Engineer: How does a small protein grip a site that mixes exposed strand backbone, greasy side chains and charges of both signs? Our target is a GNAT family acetyltransferase from Alphaproteobacteria.

Its sequence is: MIIRLLTPEDAALFRRLRLEALRAHPEAFGASHEDEAAQPEAWWAERLRGSAVFAGWRAEGAEPAGLMALALPTAAKTRHKALLWSVYLRPESRGTGLAAALLRAVIAHAEGRVEEIRLSVVAGNDRARRLYESLGFRAWATEPRALKIGDRYYDETLMRLPLTGG

The starting 80-residue minibinder is: DKDYEIELFYPNGKDSGDVYEKVHLFITEDGKLIVVATNKESGNQVKVQFKTYKKAYKFHEKAQEKPAKLNLKTVLELLK

The predicted pose of the binder on its target:
Amino acid sequence: MIIRLLTPEDAALFRRLRLEALRAHPEAFGASHEDEAAQPEAWWAERLRGSAVFAGWRAEGAEPAGLMALALPTAAKTRHKALLWSVYLRPESRGTGLAAALLRAVIAHAEGRVEEIRLSVVAGNDRARRLYESLGFRAWATEPRALKIGDRYYDETLMRLPLTGG
Amino acid sequence: DKDYEIELFYPNGKDSGDVYEKVHLFITEDGKLIVVATNKESGNQVKVQFKTYKKAYKFHEKAQEKPAKLNLKTVLELLK
Repeated sequence: MIIRLLTPEDAALFRRLRLEALRAHPEAFGASHEDEAAQPEAWWAERLRGSAVFAGWRAEGAEPAGLMALALPTAAKTRHKALLWSVYLRPESRGTGLAAALLRAVIAHAEGRVEEIRLSVVAGNDRARRLYESLGFRAWATEPRALKIGDRYYDETLMRLPLTGG
Repeated sequence: DKDYEIELFYPNGKDSGDVYEKVHLFITEDGKLIVVATNKESGNQVKVQFKTYKKAYKFHEKAQEKPAKLNLKTVLELLK
């Protein structure tokens, strides 16, 4: 398997996988498939300039199989924290080590840039939570009713990873 | 003392006019950190393997900002 840092030239690839993720798991993301699908390619290229987005492949020449991204905040009082977002693996790539490899790349990117990484994960997503814990993330709060989709509410577990180089 | 290893790859012979047009940072299955600068027309490449992510990323960003000739001298300049 191979991990690659995406560049703005990867806008079409990023759009494709991101929209797939939003459609497959609407409760995992605050953004909606409809809103992002309407955006032009230039918007996607600009997102790639504004975030460190990693993609993963199971093998050279295969279709892309997963995404993880790190957003670095711009506000002076919050620049010490980064946000993990856009976490998605295609189903056939789960349990293959690809998610851990993507997460390690995100952590490596964050070292020396921020003091910690934060994330939100839907309460009850034990697979994702175990992955995060295996790389040192710890839960610190639950946000009740963090998302509403239709008439259904989802709580989110808030997790953080303090960084050693920081 | 070295934090990197450099490989020059000229599949169709060296072209003294080449500059790179694409720069990619890869993390391989065994954890190697490789930045590849490519001229897409000739296929000529410079590959730099790094021991640390921080240095690989720094080289990647510098190379993205300033395309330069595909040779050892320009790579060493970017590594400073």

Analyst: All structures and binding effects here are computed predictions, not measurements. The binder's second strand pairs with the target's first, hydrogen bonding to the backbone of target I3 and L5. Its first helix lies against the target helix carrying H109.

Engineer: The first trial is Q to K at position 64, where the binder's helix grazes target T7. Is binding predicted to weaken?

Analyst: No, it comes out about equivalent, so the start remains the current lead. Lysine rests against T7, but that contact apparently adds little.

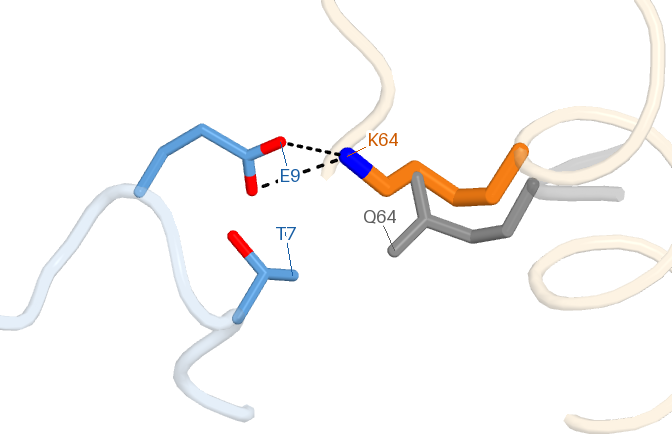
Q to K at position 64, with the old side chain gray, the new one orange, and target T7 and E9 blue. In every panel, a dashed line is a polar contact in that particular model; the text counts only contacts that most of the models share.

Engineer: Binder K54, in the same helix, has no steady target contact. Does K to E at position 54 do anything?

Analyst: Yes, it strengthens predicted binding and joins the current lead. Glutamate forms a salt bridge with target R113, so the gain probably comes from offering that arginine an opposite charge.

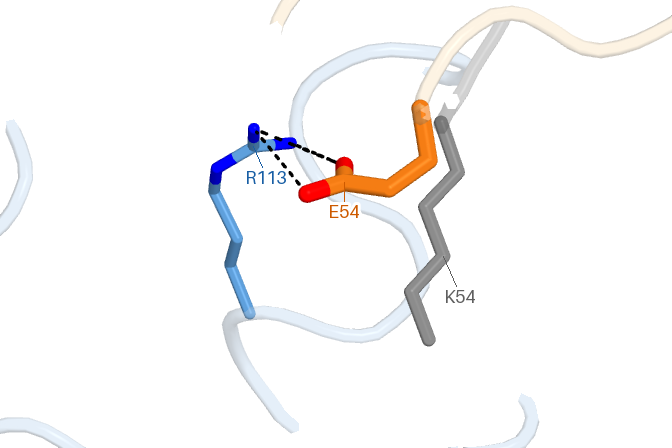
K to E at position 54, with target R113.

Engineer: What is the expected effect of E to R at position 54, replacing that partner of R113?

Analyst: It is expected to diminish binding, so glutamate stays. Arginine loses the bridge and finds no lasting contact, which fits a preference for negative charge here.

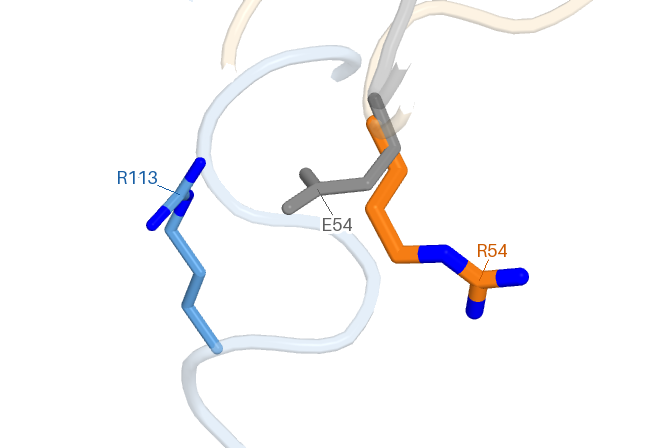
E to R at position 54, with target R113.

Engineer: On the binder's second strand, H24 lies against target R4 and hydrogen bonds to it. Does H to R at position 24 qualify as an improvement?

Analyst: It doesn't; predicted binding falls sharply, and the mutation is dropped. No reliable bound arrangement emerges, so repulsion between the two arginines is only a plausible explanation.

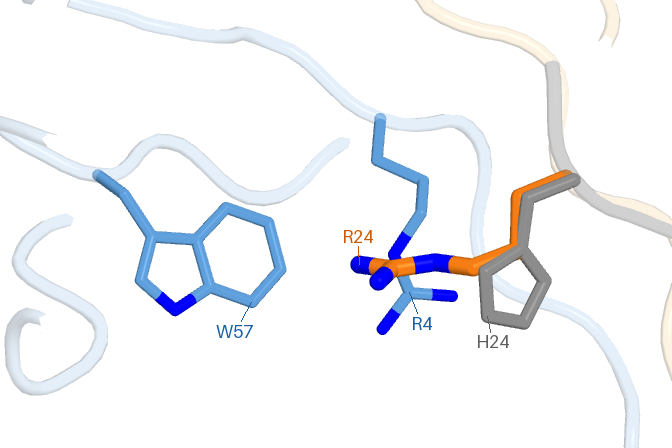
H to R at position 24, overlaid on the earlier design's pose, with target R4 and W57.

Engineer: True or false: H to E at position 24, replacing the same histidine beside R4, changes binding very little.

Analyst: False; modelled binding improves, and this becomes the current lead. Glutamate stays against R4 and adds a salt bridge. Charge matching would explain both results at this position.

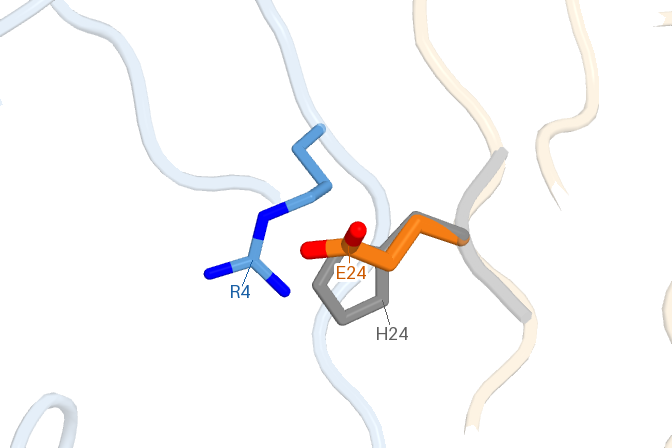
H to E at position 24, with target R4.

Engineer: H60, in the binder's helix, only brushes target L5 and T7. True or false: H to R at position 60 would favor binding.

Analyst: False; it is predicted to disfavor binding, so histidine stays. Arginine settles against L5, and binder K40 gains a salt bridge with target E9. These added contacts don't explain the loss.

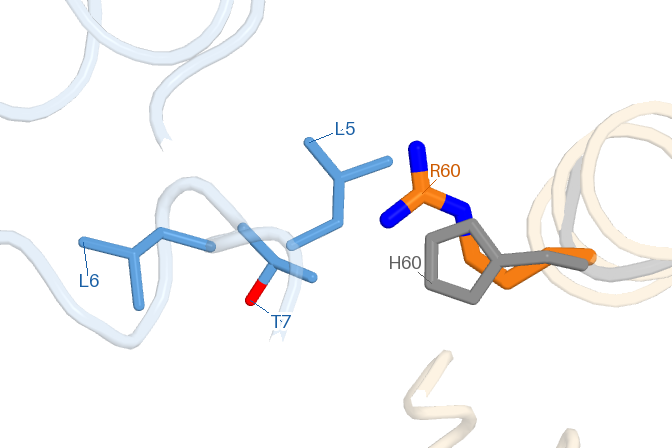
H to R at position 60, with target L5, L6 and T7.

Engineer: Back to the glutamine that grazes target T7. Does Q to Y at position 64 make a weaker binder?

Analyst: A stronger one, in the prediction, and the mutation is kept. Tyrosine lies across the target's loop residues T7, P8 and E9, and hydrogen bonds to E9. Its broad ring and hydroxyl probably engage the loop more fully than glutamine or lysine can.

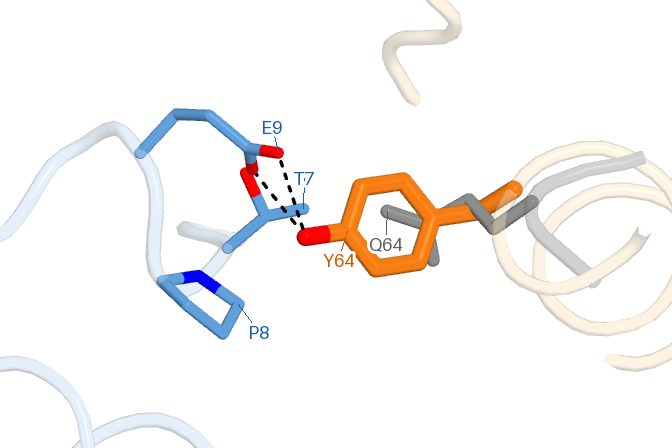
Q to Y at position 64, with target T7, P8 and E9.

Engineer: Binder L25, on the pairing strand, nestles against target L5 and shares a backbone hydrogen bond with it. Does L to Y at position 25 affect binding at all?

Analyst: Yes, it greatly weakens predicted binding, so leucine stays. The complex is too uncertain to read contacts from. The larger ring may crowd the space where the strands meet.

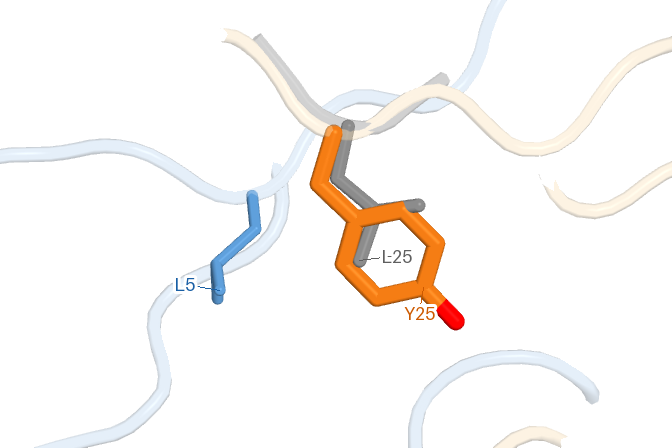
L to Y at position 25, with target L5.

Engineer: Y53, in the binder's helix, touches target F54, A108 and H109, and hydrogen bonds to H109. What should I expect from Y to I at position 53?

Analyst: Binding is expected to diminish greatly, and tyrosine is retained. The variant has no dependable placement on the target. Isoleucine is shorter and lacks a hydroxyl, so it probably replaces neither the packing nor the hydrogen bond.

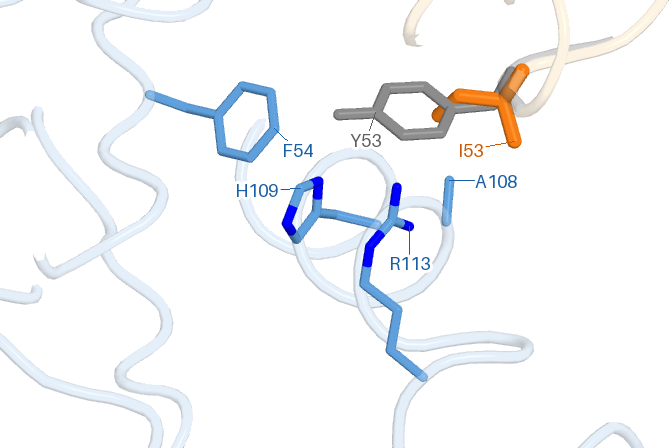
Y to I at position 53, overlaid on the earlier design's pose, with target F54, A108, H109 and R113.

Engineer: This trial repeats E to R at position 54, now with binder E24 and Y64 present. The glutamate still bridges to target R113. Does the mutation qualify as a gain here?

Analyst: It doesn't; computed binding goes down, and E54 stays. Arginine merely skims target G112. The bridge seems to matter even with the other mutations in place.

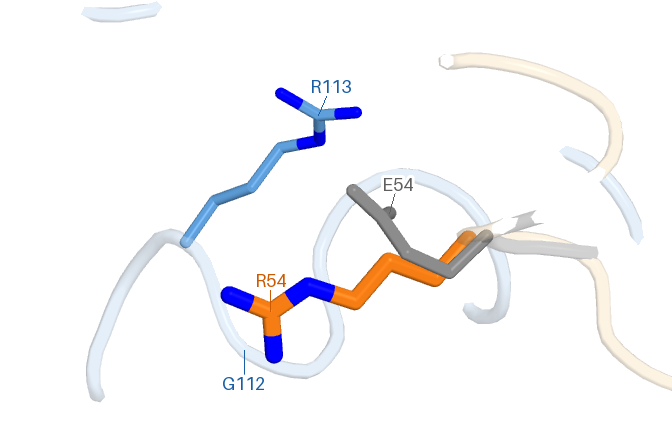
E to R at position 54, with target G112 and R113.

Engineer: P67 sits in a binder loop without any consistent target contact. True or false: P to R at position 67 changes binding very little.

Analyst: False; predicted binding improves, and R67 enters the current lead. It forms a salt bridge with target E9. The long, positive side chain probably helps by reaching a charge that proline leaves unused.

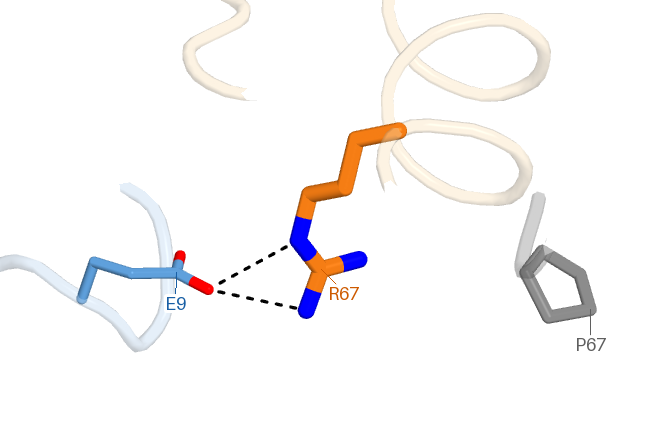
P to R at position 67, with the old binder overlaid on the new pose, beside target E9.

Engineer: Binder loop residue E29 rests on target M1 and hydrogen bonds to its backbone through both main chain and side chain. True or false: E to R at position 29 would favor binding.

Analyst: False; modelled binding is essentially unaffected, and the current lead stands. Arginine loses the side-chain hydrogen bond but keeps the backbone one and the packing, which may be what matters here.

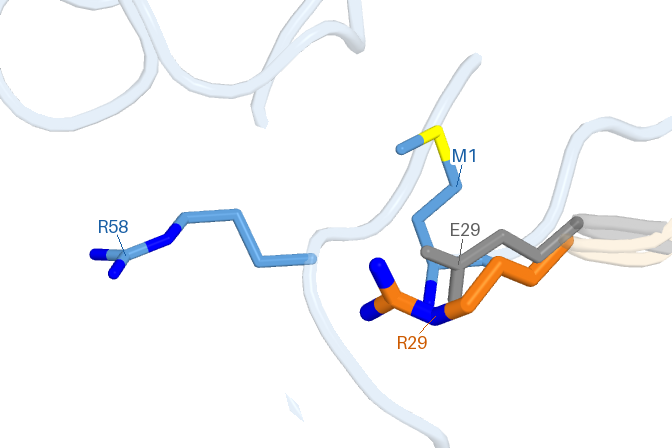
E to R at position 29, with target M1 and R58.

Engineer: Y57, in the binder's helix, lies against target L5, H109 and R113. Does Y to D at position 57 make a weaker binder?

Analyst: Yes, a far weaker one by prediction, so it is set aside. Aspartate bridges to R113 but loses the ring's packing. Binder E54 loses its own bridge, and binder Y53 leaves target F54, although binder I27 gains contact with target I3. The design apparently gives up packing just to trade one bridge for another.

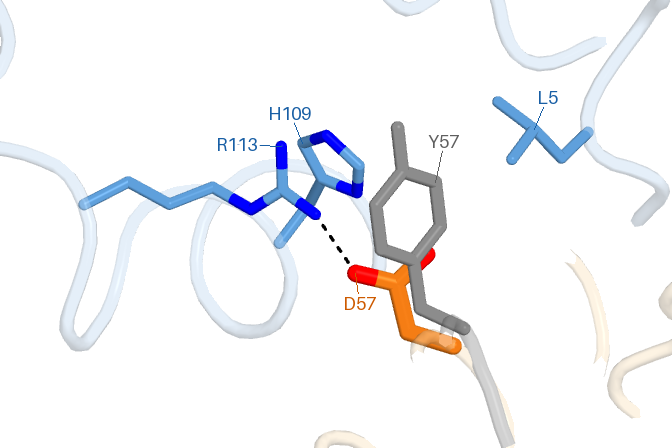
Y to D at position 57, with target L5, H109 and R113.

Engineer: And the expected effect of Y to E at position 57, replacing that same ring against L5, H109 and R113?

Analyst: It is expected to diminish binding, so Y57 stays. Glutamate also takes over R113 from binder E54, and binder I27 again gains target I3. It does keep contact with target H109, perhaps thanks to its extra length, which may explain why it costs less than aspartate.

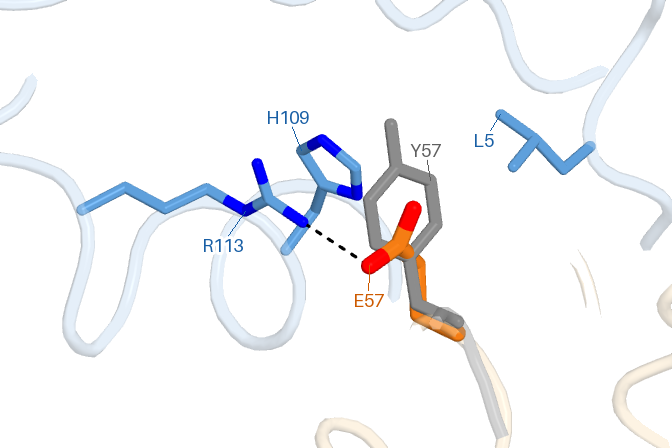
Y to E at position 57, with target L5, H109 and R113.

Engineer: Binder N71 is a loop residue with no stable target contact. Does N to T at position 71 count as an improvement?

Analyst: It doesn't; predicted binding is flat, and asparagine stays. Threonine finds no partner on the target either, presumably because this position lies outside the interface.

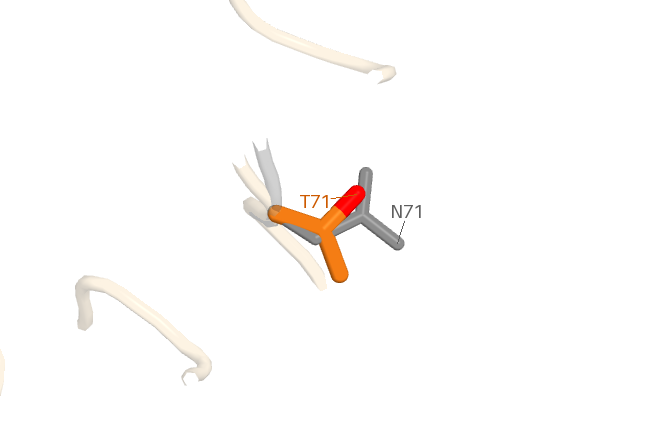
N to T at position 71, with no target residue near enough to draw.

Engineer: Which design comes out best overall?

Analyst: The one carrying E24, E54, Y64 and R67. It is predicted to bind far better than the start, with a confidently modelled interface.

Its sequence is: DKDYEIELFYPNGKDSGDVYEKVELFITEDGKLIVVATNKESGNQVKVQFKTYEKAYKFHEKAYEKRAKLNLKTVLELLK

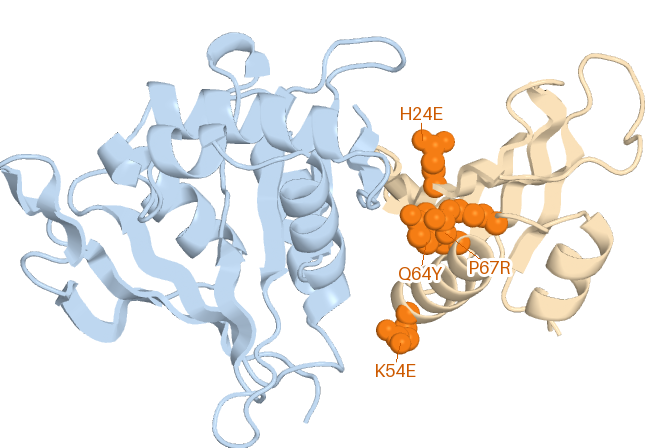
The final complex, with the target pale blue, the binder pale orange, and side chains that differ from the start as orange spheres.

Engineer: So what does this target want from a binder?

Analyst: The predictions favor backbone pairing from binder L25, I27 and E29 to target L5, I3 and M1, with binder F26 covering target I2 and R4. They favor tyrosines along the binder's helix: 53 and 57 around target H109, and 64 across the target loop from T7 to E9. Charges do best when complementary, with glutamates at 24 and 54 for target R4 and R113, and arginine at 67 for target E9.

They disfavor arginine at binder positions 24, 54 and 60, a bulky tyrosine at 25, isoleucine in place of the ring at 53, and an acid at 57, where a new salt bridge comes at the cost of packing and an existing bridge.